Tuning a minibinder for a PD(D/E)XK endonuclease domain

The starting design is a 69-residue helical minibinder that lays its second and third helices against a PD(D/E)XK endonuclease domain-containing protein from Segatella copri. All structures and effects described here come from computation, with no experimental measurement.

Target sequence: MKKLANIDIGLCGEYYVCAQMHLKGWTASMTLKNYPGIDILGYNPTENKRTEIQVKTGQNKYTVLTGLNTDNFNKSIGSITQPYVFVHLLDDDNIECYILTSADFVSLSKSVYSKMSTVTQGKTAPIKFKWSDLQQYKNKWNNLW

Starting binder sequence: MSEEDRREARKIKAELEAAIERLRARGFPDDDPLIQLYQQLIRELERHKDNARVVRYLMKAARVILRSS

Predicted complex (target, then binder):
Amino acid sequence: MKKLANIDIGLCGEYYVCAQMHLKGWTASMTLKNYPGIDILGYNPTENKRTEIQVKTGQNKYTVLTGLNTDNFNKSIGSITQPYVFVHLLDDDNIECYILTSADFVSLSKSVYSKMSTVTQGKTAPIKFKWSDLQQYKNKWNNLW
Amino acid sequence: MSEEDRREARKIKAELEAAIERLRARGFPDDDPLIQLYQQLIRELERHKDNARVVRYLMKAARVILRSS
């Protein structure tokens, strides 16, 4: 079975996250495409809480892209204030979500970066998470608020 | 894309359309985030009707939100 194009993957993940948020009592809207760093705006009227979320979707069996790169990591990581939802598009029957607070995302990103060689750190390489390292965040939707 | 997938997609689109009408009958405005999400899902199902995997993922999202309505 052939992999989806990256833009189609991202849209599928965002729609799924919005649907899950509505099911859980949030109103959720996808942002306009010129809204960098934030994919979904959410409001929970029962809790009177708001959230601004970045979604990263992947269909690779082992890893998912974070959107961070090695060449500007120290600057990029310092600007992260939003929570992240990682969406794994498995086979057609399964979608899994992993929800990280901004602090969890920053901590894990720093851990991954620190384990890279200094040669790789000096180049432009994507920073990825292993899905196996995200398991503690599976379905942790309360991390958004 | 299989004939079963096409039938299921048409069924899901009809359910989304019915959900929109129920919300309108309750006085929800057209710019309500839930109505907009239903409309977006309908549009995306049409736009990607030749891509079985995209359609199947979109239908999963639709089924989730239809349970909340």

The binder's second helix runs past the target's Tyr15 and His22. Its third helix reaches from the target's N-terminus and the stretch from Leu89 to Ile95 across to Tyr16, Ala19 and Leu23. Each step changes the current lead, initially this design, and is compared with it.

1. What happens when the binder takes R47W and V54W together? Predicted affinity decreases sharply, and the pair is dropped. Arg47 only grazes the target's Leu11, while Val54 rests against its Leu4 and Asp8. With two tryptophans, no reliable binding arrangement emerges. Crowding is plausible, but neither swap can be blamed separately.

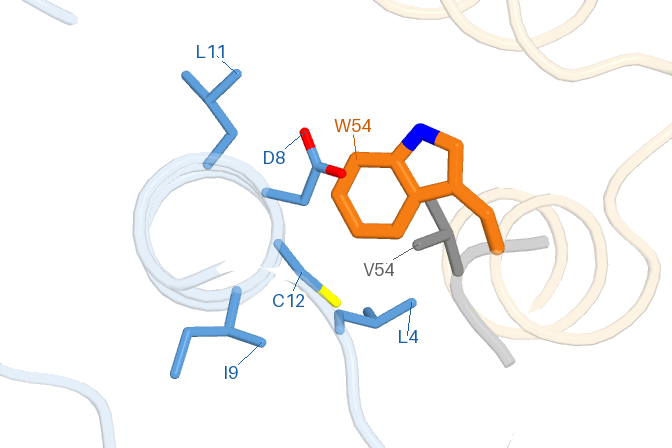
V54W near the target's Leu4, Asp8 and Leu11, with the old side chain gray, the new one orange and target residues blue. These views use one predicted model apiece and draw its polar contacts as dashes; the discussion ignores those that don't recur across predictions.

2. How do Q40Y and R47V, both in the second helix, fare? They bring a large decrease in predicted affinity and are discarded. Gln40 lies against the target's Tyr15, and Arg47 is at the edge of the interface. The variant's placement is uncertain. Both this step and the previous one remove Arg47, but each has another swap that could be responsible.

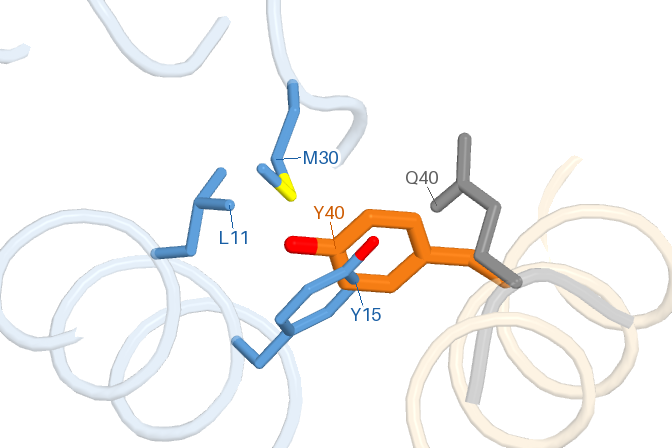
Q40Y laid onto the earlier design's pose, beside the target's Leu11, Tyr15 and Met30.

3. What does K60A do in the third helix? Predicted affinity increases, making this the current lead. Lys60 lies against the target's Asp93 and Ile95 and hydrogen-bonds to the Asp93 backbone. Ala60 merely brushes Tyr16 and Ile95, and the binder's Val54 loses touch with Asp8. Lost contacts do not explain a gain; perhaps confining and partly desolvating the lysine costs more than its hydrogen bond returns.

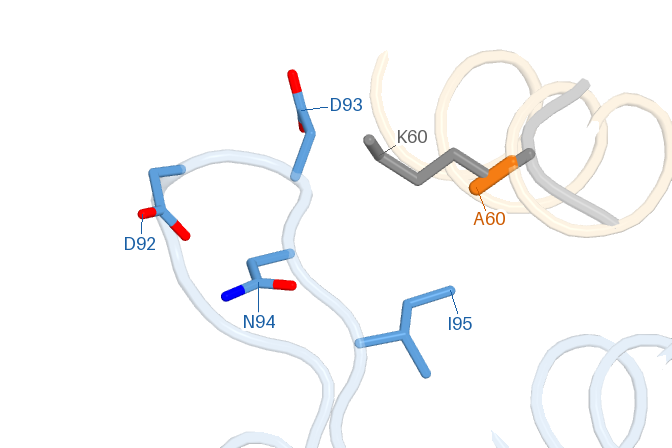
K60A beside the target's Asp92, Asp93, Asn94 and Ile95.

4. What follows from A52V with R56N? The pair is set aside after a steep decrease in predicted affinity. Ala52 has no stable contact with the target, whereas Arg56 now forms a salt bridge with its Asp93. The variant has no dependable docked position. Shorter, neutral asparagine cannot make that bridge, a possible cause, though the valine may contribute.

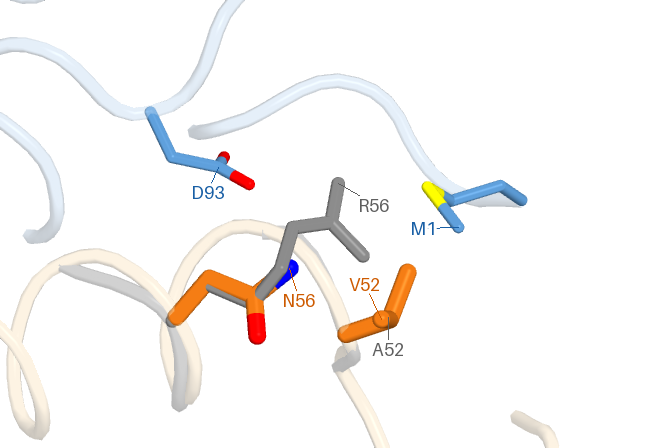
R56N and A52V laid onto the earlier design's pose, with the target's Met1 and Asp93.

5. How does the binder respond to L34T and I65Y? Its predicted affinity decreases greatly, so the current lead stands. Leu34 touches the target's His22, and Ile65 sits on Ala19 and His22. Both neighbors of the histidine change at once, and the complex can no longer be modelled with confidence. Tyrosine may be too bulky, or threonine may weaken the helix.

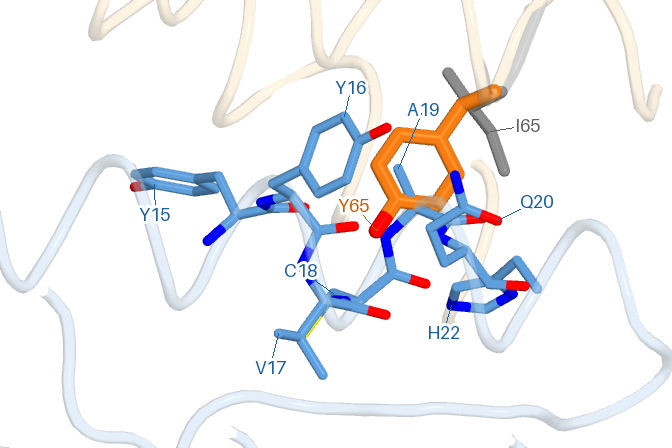
I65Y laid onto the earlier design's pose, near the target's Tyr15, Ala19 and His22.

6. What about H48Y, at the end of the second helix? This swap causes a large decrease in predicted affinity and is not kept. His48, initially hydrogen-bonded to the target's Asp8, only skims it in the current lead. With tyrosine, no convincing complex appears. So faint a contact does not account for the loss.

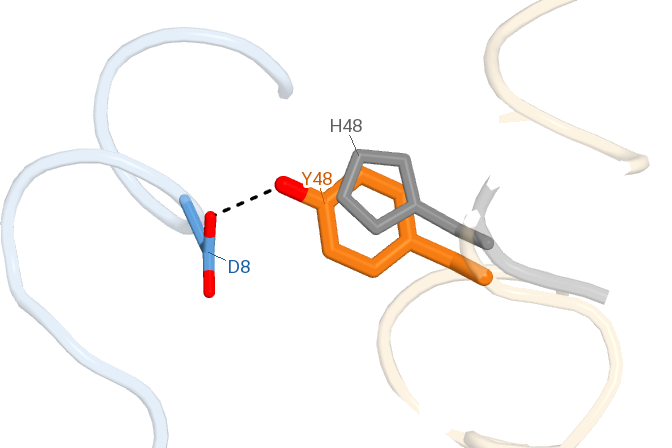
H48Y next to the target's Asp8.

7. What is the effect of L34K alone? Predicted affinity increases greatly, and the swap is carried forward. Both leucine and lysine lie against the target's His22, so the contacts offer no explanation. One possibility is that lysine suits the rim of the interface, its flexible carbon chain touching the ring while its charged tip stays in water.

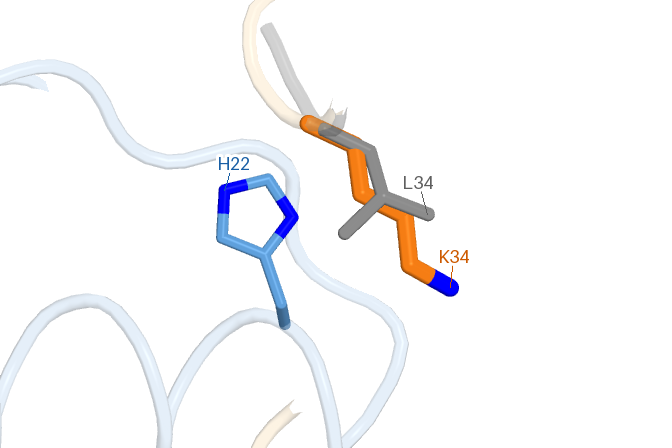
L34K beside the target's His22.

8. Where does A61F, midway along the third helix, leave the design? It leaves predicted affinity much decreased and is rejected. Ala61 nestles against the target's Tyr15 and Tyr16, while the phenylalanine variant finds no trustworthy fit. The likely reason is that a methyl group already fills the space where the helices meet.

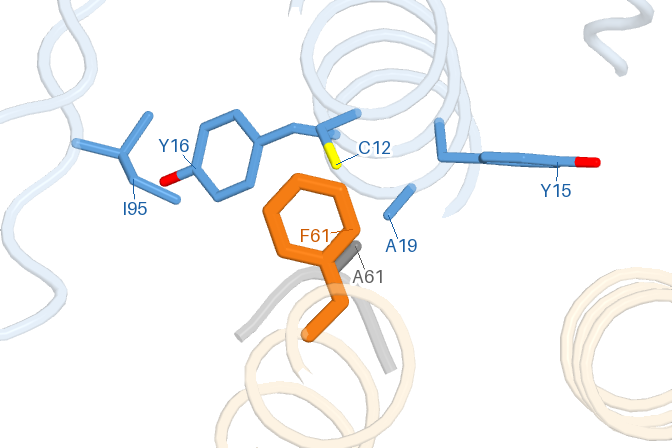
A61F among the target's Cys12, Tyr15, Tyr16, Ala19 and Ile95.

9. How much does V64L change things? Predicted affinity decreases by a wide margin, and valine stays. Val64 contacts the target's Tyr16, Ala19, Gln20 and Leu23. Leucine keeps all but Leu23. The site appears to favor valine's compact shape over a longer side chain, even an equally oily one.

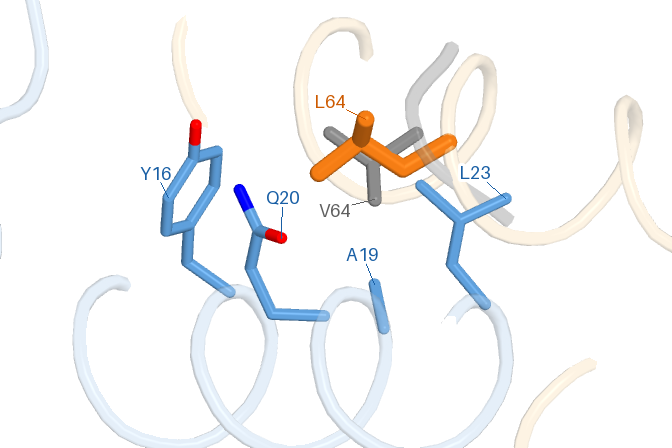
V64L with the target's Tyr16, Ala19, Gln20 and Leu23.

10. What comes of A60L? Predicted affinity is essentially unchanged, and the current lead keeps alanine. Where Ala60 hardly reaches the target, leucine settles against its Asp93, Asn94 and Ile95. Extra contact need not pay. Since leucine fits, the gain in step 3 probably reflects removing lysine's charge or flexibility more than its bulk.

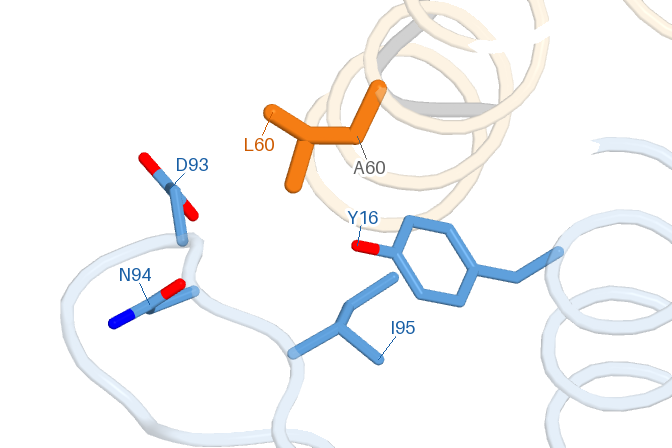
A60L near the target's Tyr16, Asp93, Asn94 and Ile95.

11. And what of A61T? A large decrease in predicted affinity rules it out. Threonine still touches the target's Tyr15 and Tyr16, but the binder's Leu58, Ile65 and Arg67 lose their contacts with Tyr15, His22 and Leu23, respectively. Together with step 8, this suggests that even modest bulk here wedges the third helix away from the target.

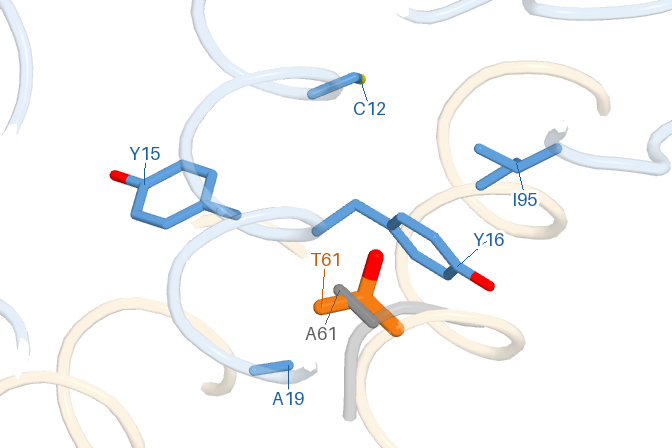
A61T surrounded by the target's Cys12, Tyr15, Tyr16, Ala19 and Ile95.

12. What do D50G and Y57L do together? They increase predicted affinity, and both join the current lead. Position 50, in a binder loop, has no lasting target contact either way. Tyr57 touches the target's Leu4, Cys12, Leu89, Asp93 and Ile95 and hydrogen-bonds to the Leu90 backbone. Leucine retains Cys12, Leu89 and Ile95, while the binder's Arg53 gains a hydrogen bond to the Leu89 backbone. Leucine may suit this hydrophobic patch, or glycine may ease the turn; their shares cannot be separated.

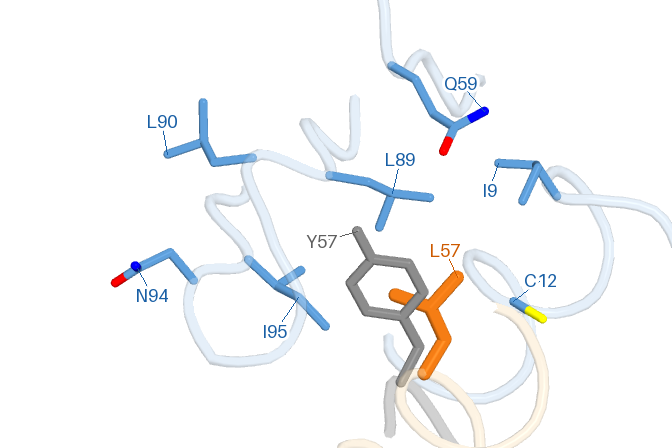
Y57L near the target's Cys12, Leu89, Leu90 and Ile95.

13. How does P33K combined with R56Y turn out? Predicted affinity decreases steeply, and neither is retained. Pro33 lightly touches the target's His22 and Thr27 through Ser29, and Arg56 has no persistent contact in this lead. The variant cannot be placed reliably, which such sparse contacts do not explain. Proline may help define the start of the second helix.

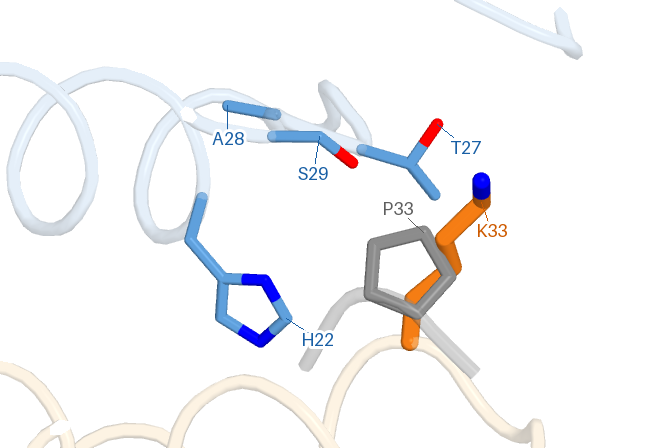
P33K beside the target's His22, Thr27, Ala28 and Ser29.

14. What results from I35V and I65L? An increase in predicted affinity makes this the current lead. Neither residue at position 35 steadily engages the target, and Leu65 covers the same Ala19 and His22 as isoleucine. Leucine's stronger helix preference or altered packing within the binder could help, but neither swap is tested alone.

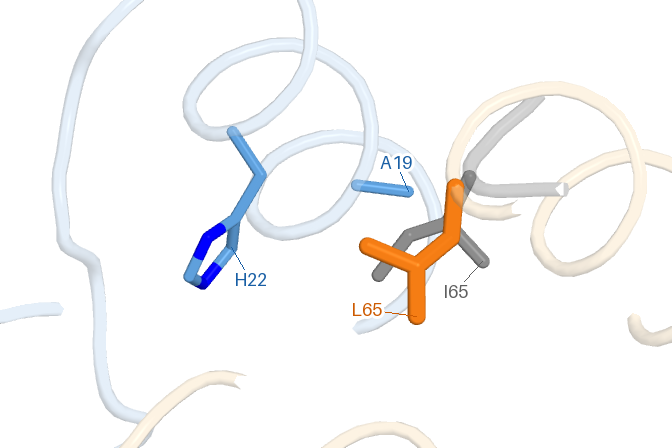
I65L against the target's Ala19 and His22.

15. What difference does K34F make? Predicted affinity decreases greatly, so lysine remains. Phenylalanine also touches the target's His22, and the binder's Leu37 gains contact with it, so the contacts do not explain the loss. As lysine also beats leucine, this position seems to prefer a flexible, charged side chain to a hydrophobic one.

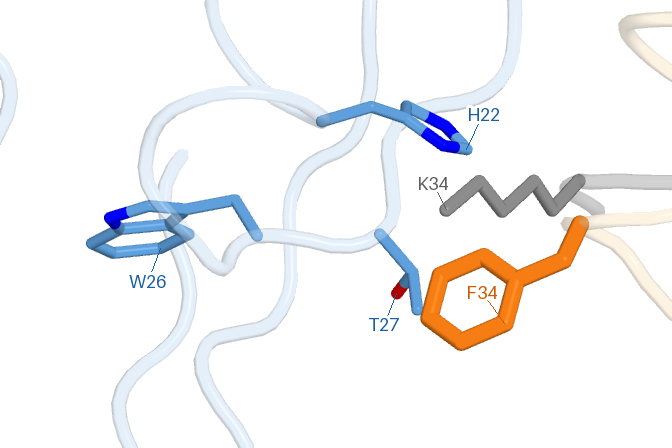
K34F near the target's His22, Trp26 and Thr27.

16. How do R47M and V64F perform? The combination is abandoned, with predicted affinity far lower. Arg47 is only marginally in touch with the target's Leu11, whereas Val64 is seated among Tyr16, Ala19, Gln20 and Leu23. No credible binding mode emerges. Step 9 makes the large ring at position 64 a suspect, without clearing methionine.

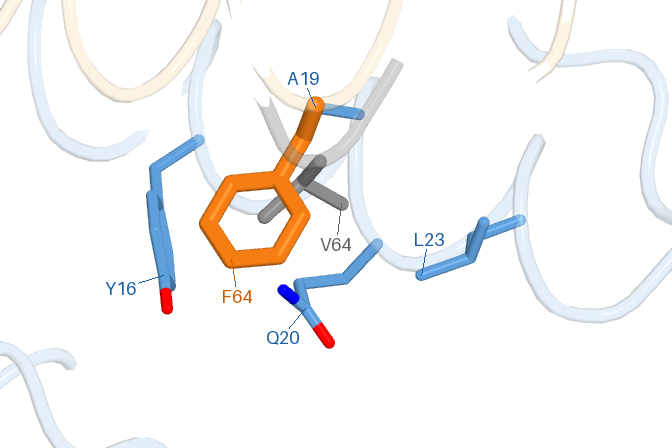
V64F among the target's Tyr16, Ala19, Gln20 and Leu23.

17. What happens with K34V and E44D? Predicted affinity decreases heavily, and the current lead is unchanged. Valine still touches the target's His22. Asp44 keeps glutamate's contact with Tyr15 and adds a hydrogen bond to it, as does the binder's Gln40 backbone, while Arg56 loses contact with Asp93. New hydrogen bonds do not guarantee improvement. Losing Lys34 may be costly, as in step 15, though aspartate is also a poorer helix former than glutamate.

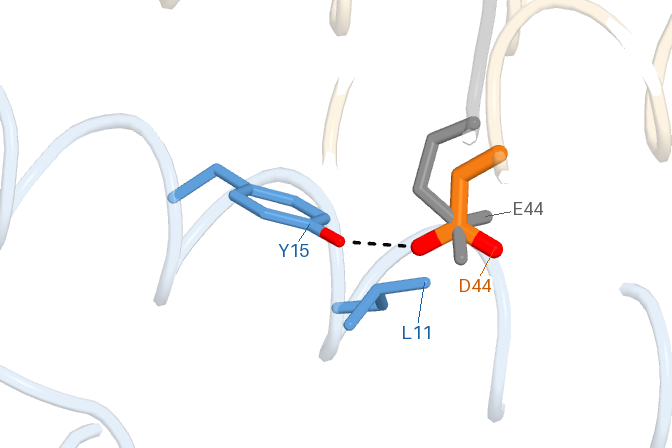
E44D beside the target's Leu11 and Tyr15.

The best design overall comes from step 14 and carries L34K, I35V, D50G, Y57L, K60A and I65L. Its predicted affinity is far above that of the start, and its interface is modelled with confidence.

Final binder sequence: MSEEDRREARKIKAELEAAIERLRARGFPDDDPKVQLYQQLIRELERHKGNARVVRLLMAAARVLLRSS

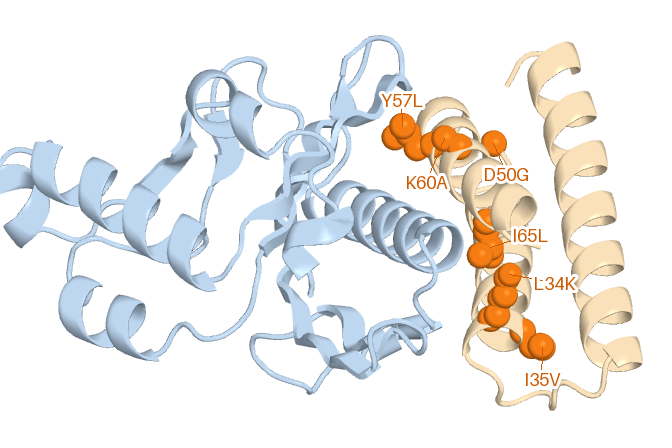
The final complex, with the target pale blue, the binder pale orange and side chains that differ from the start as orange spheres.

For this target, the predictions favor a close-fitting, mostly aliphatic face on the binder's third helix. Position 61 calls for tiny alanine against the target's Tyr15 and Tyr16, and position 64 for compact valine between Tyr16 and Leu23. Leucines at 57 and 65, each introduced alongside another swap, cover the Cys12, Leu89 and Ile95 patch and the Ala19 and His22 patch, respectively. The binder's Leu37, Gln40, Leu41, Glu44 and Leu58 surround Tyr15, though none is tested alone.

At the edges, the predictions favor lysine at 34 beside the target's His22, and alanine or leucine over lysine at 60. The binder's Arg53 and Arg56 form modelled salt bridges with the target's Asp93. The changes to avoid, by these computations, are added bulk at 61 or 64, hydrophobic replacements for Lys34, and tyrosine at 48.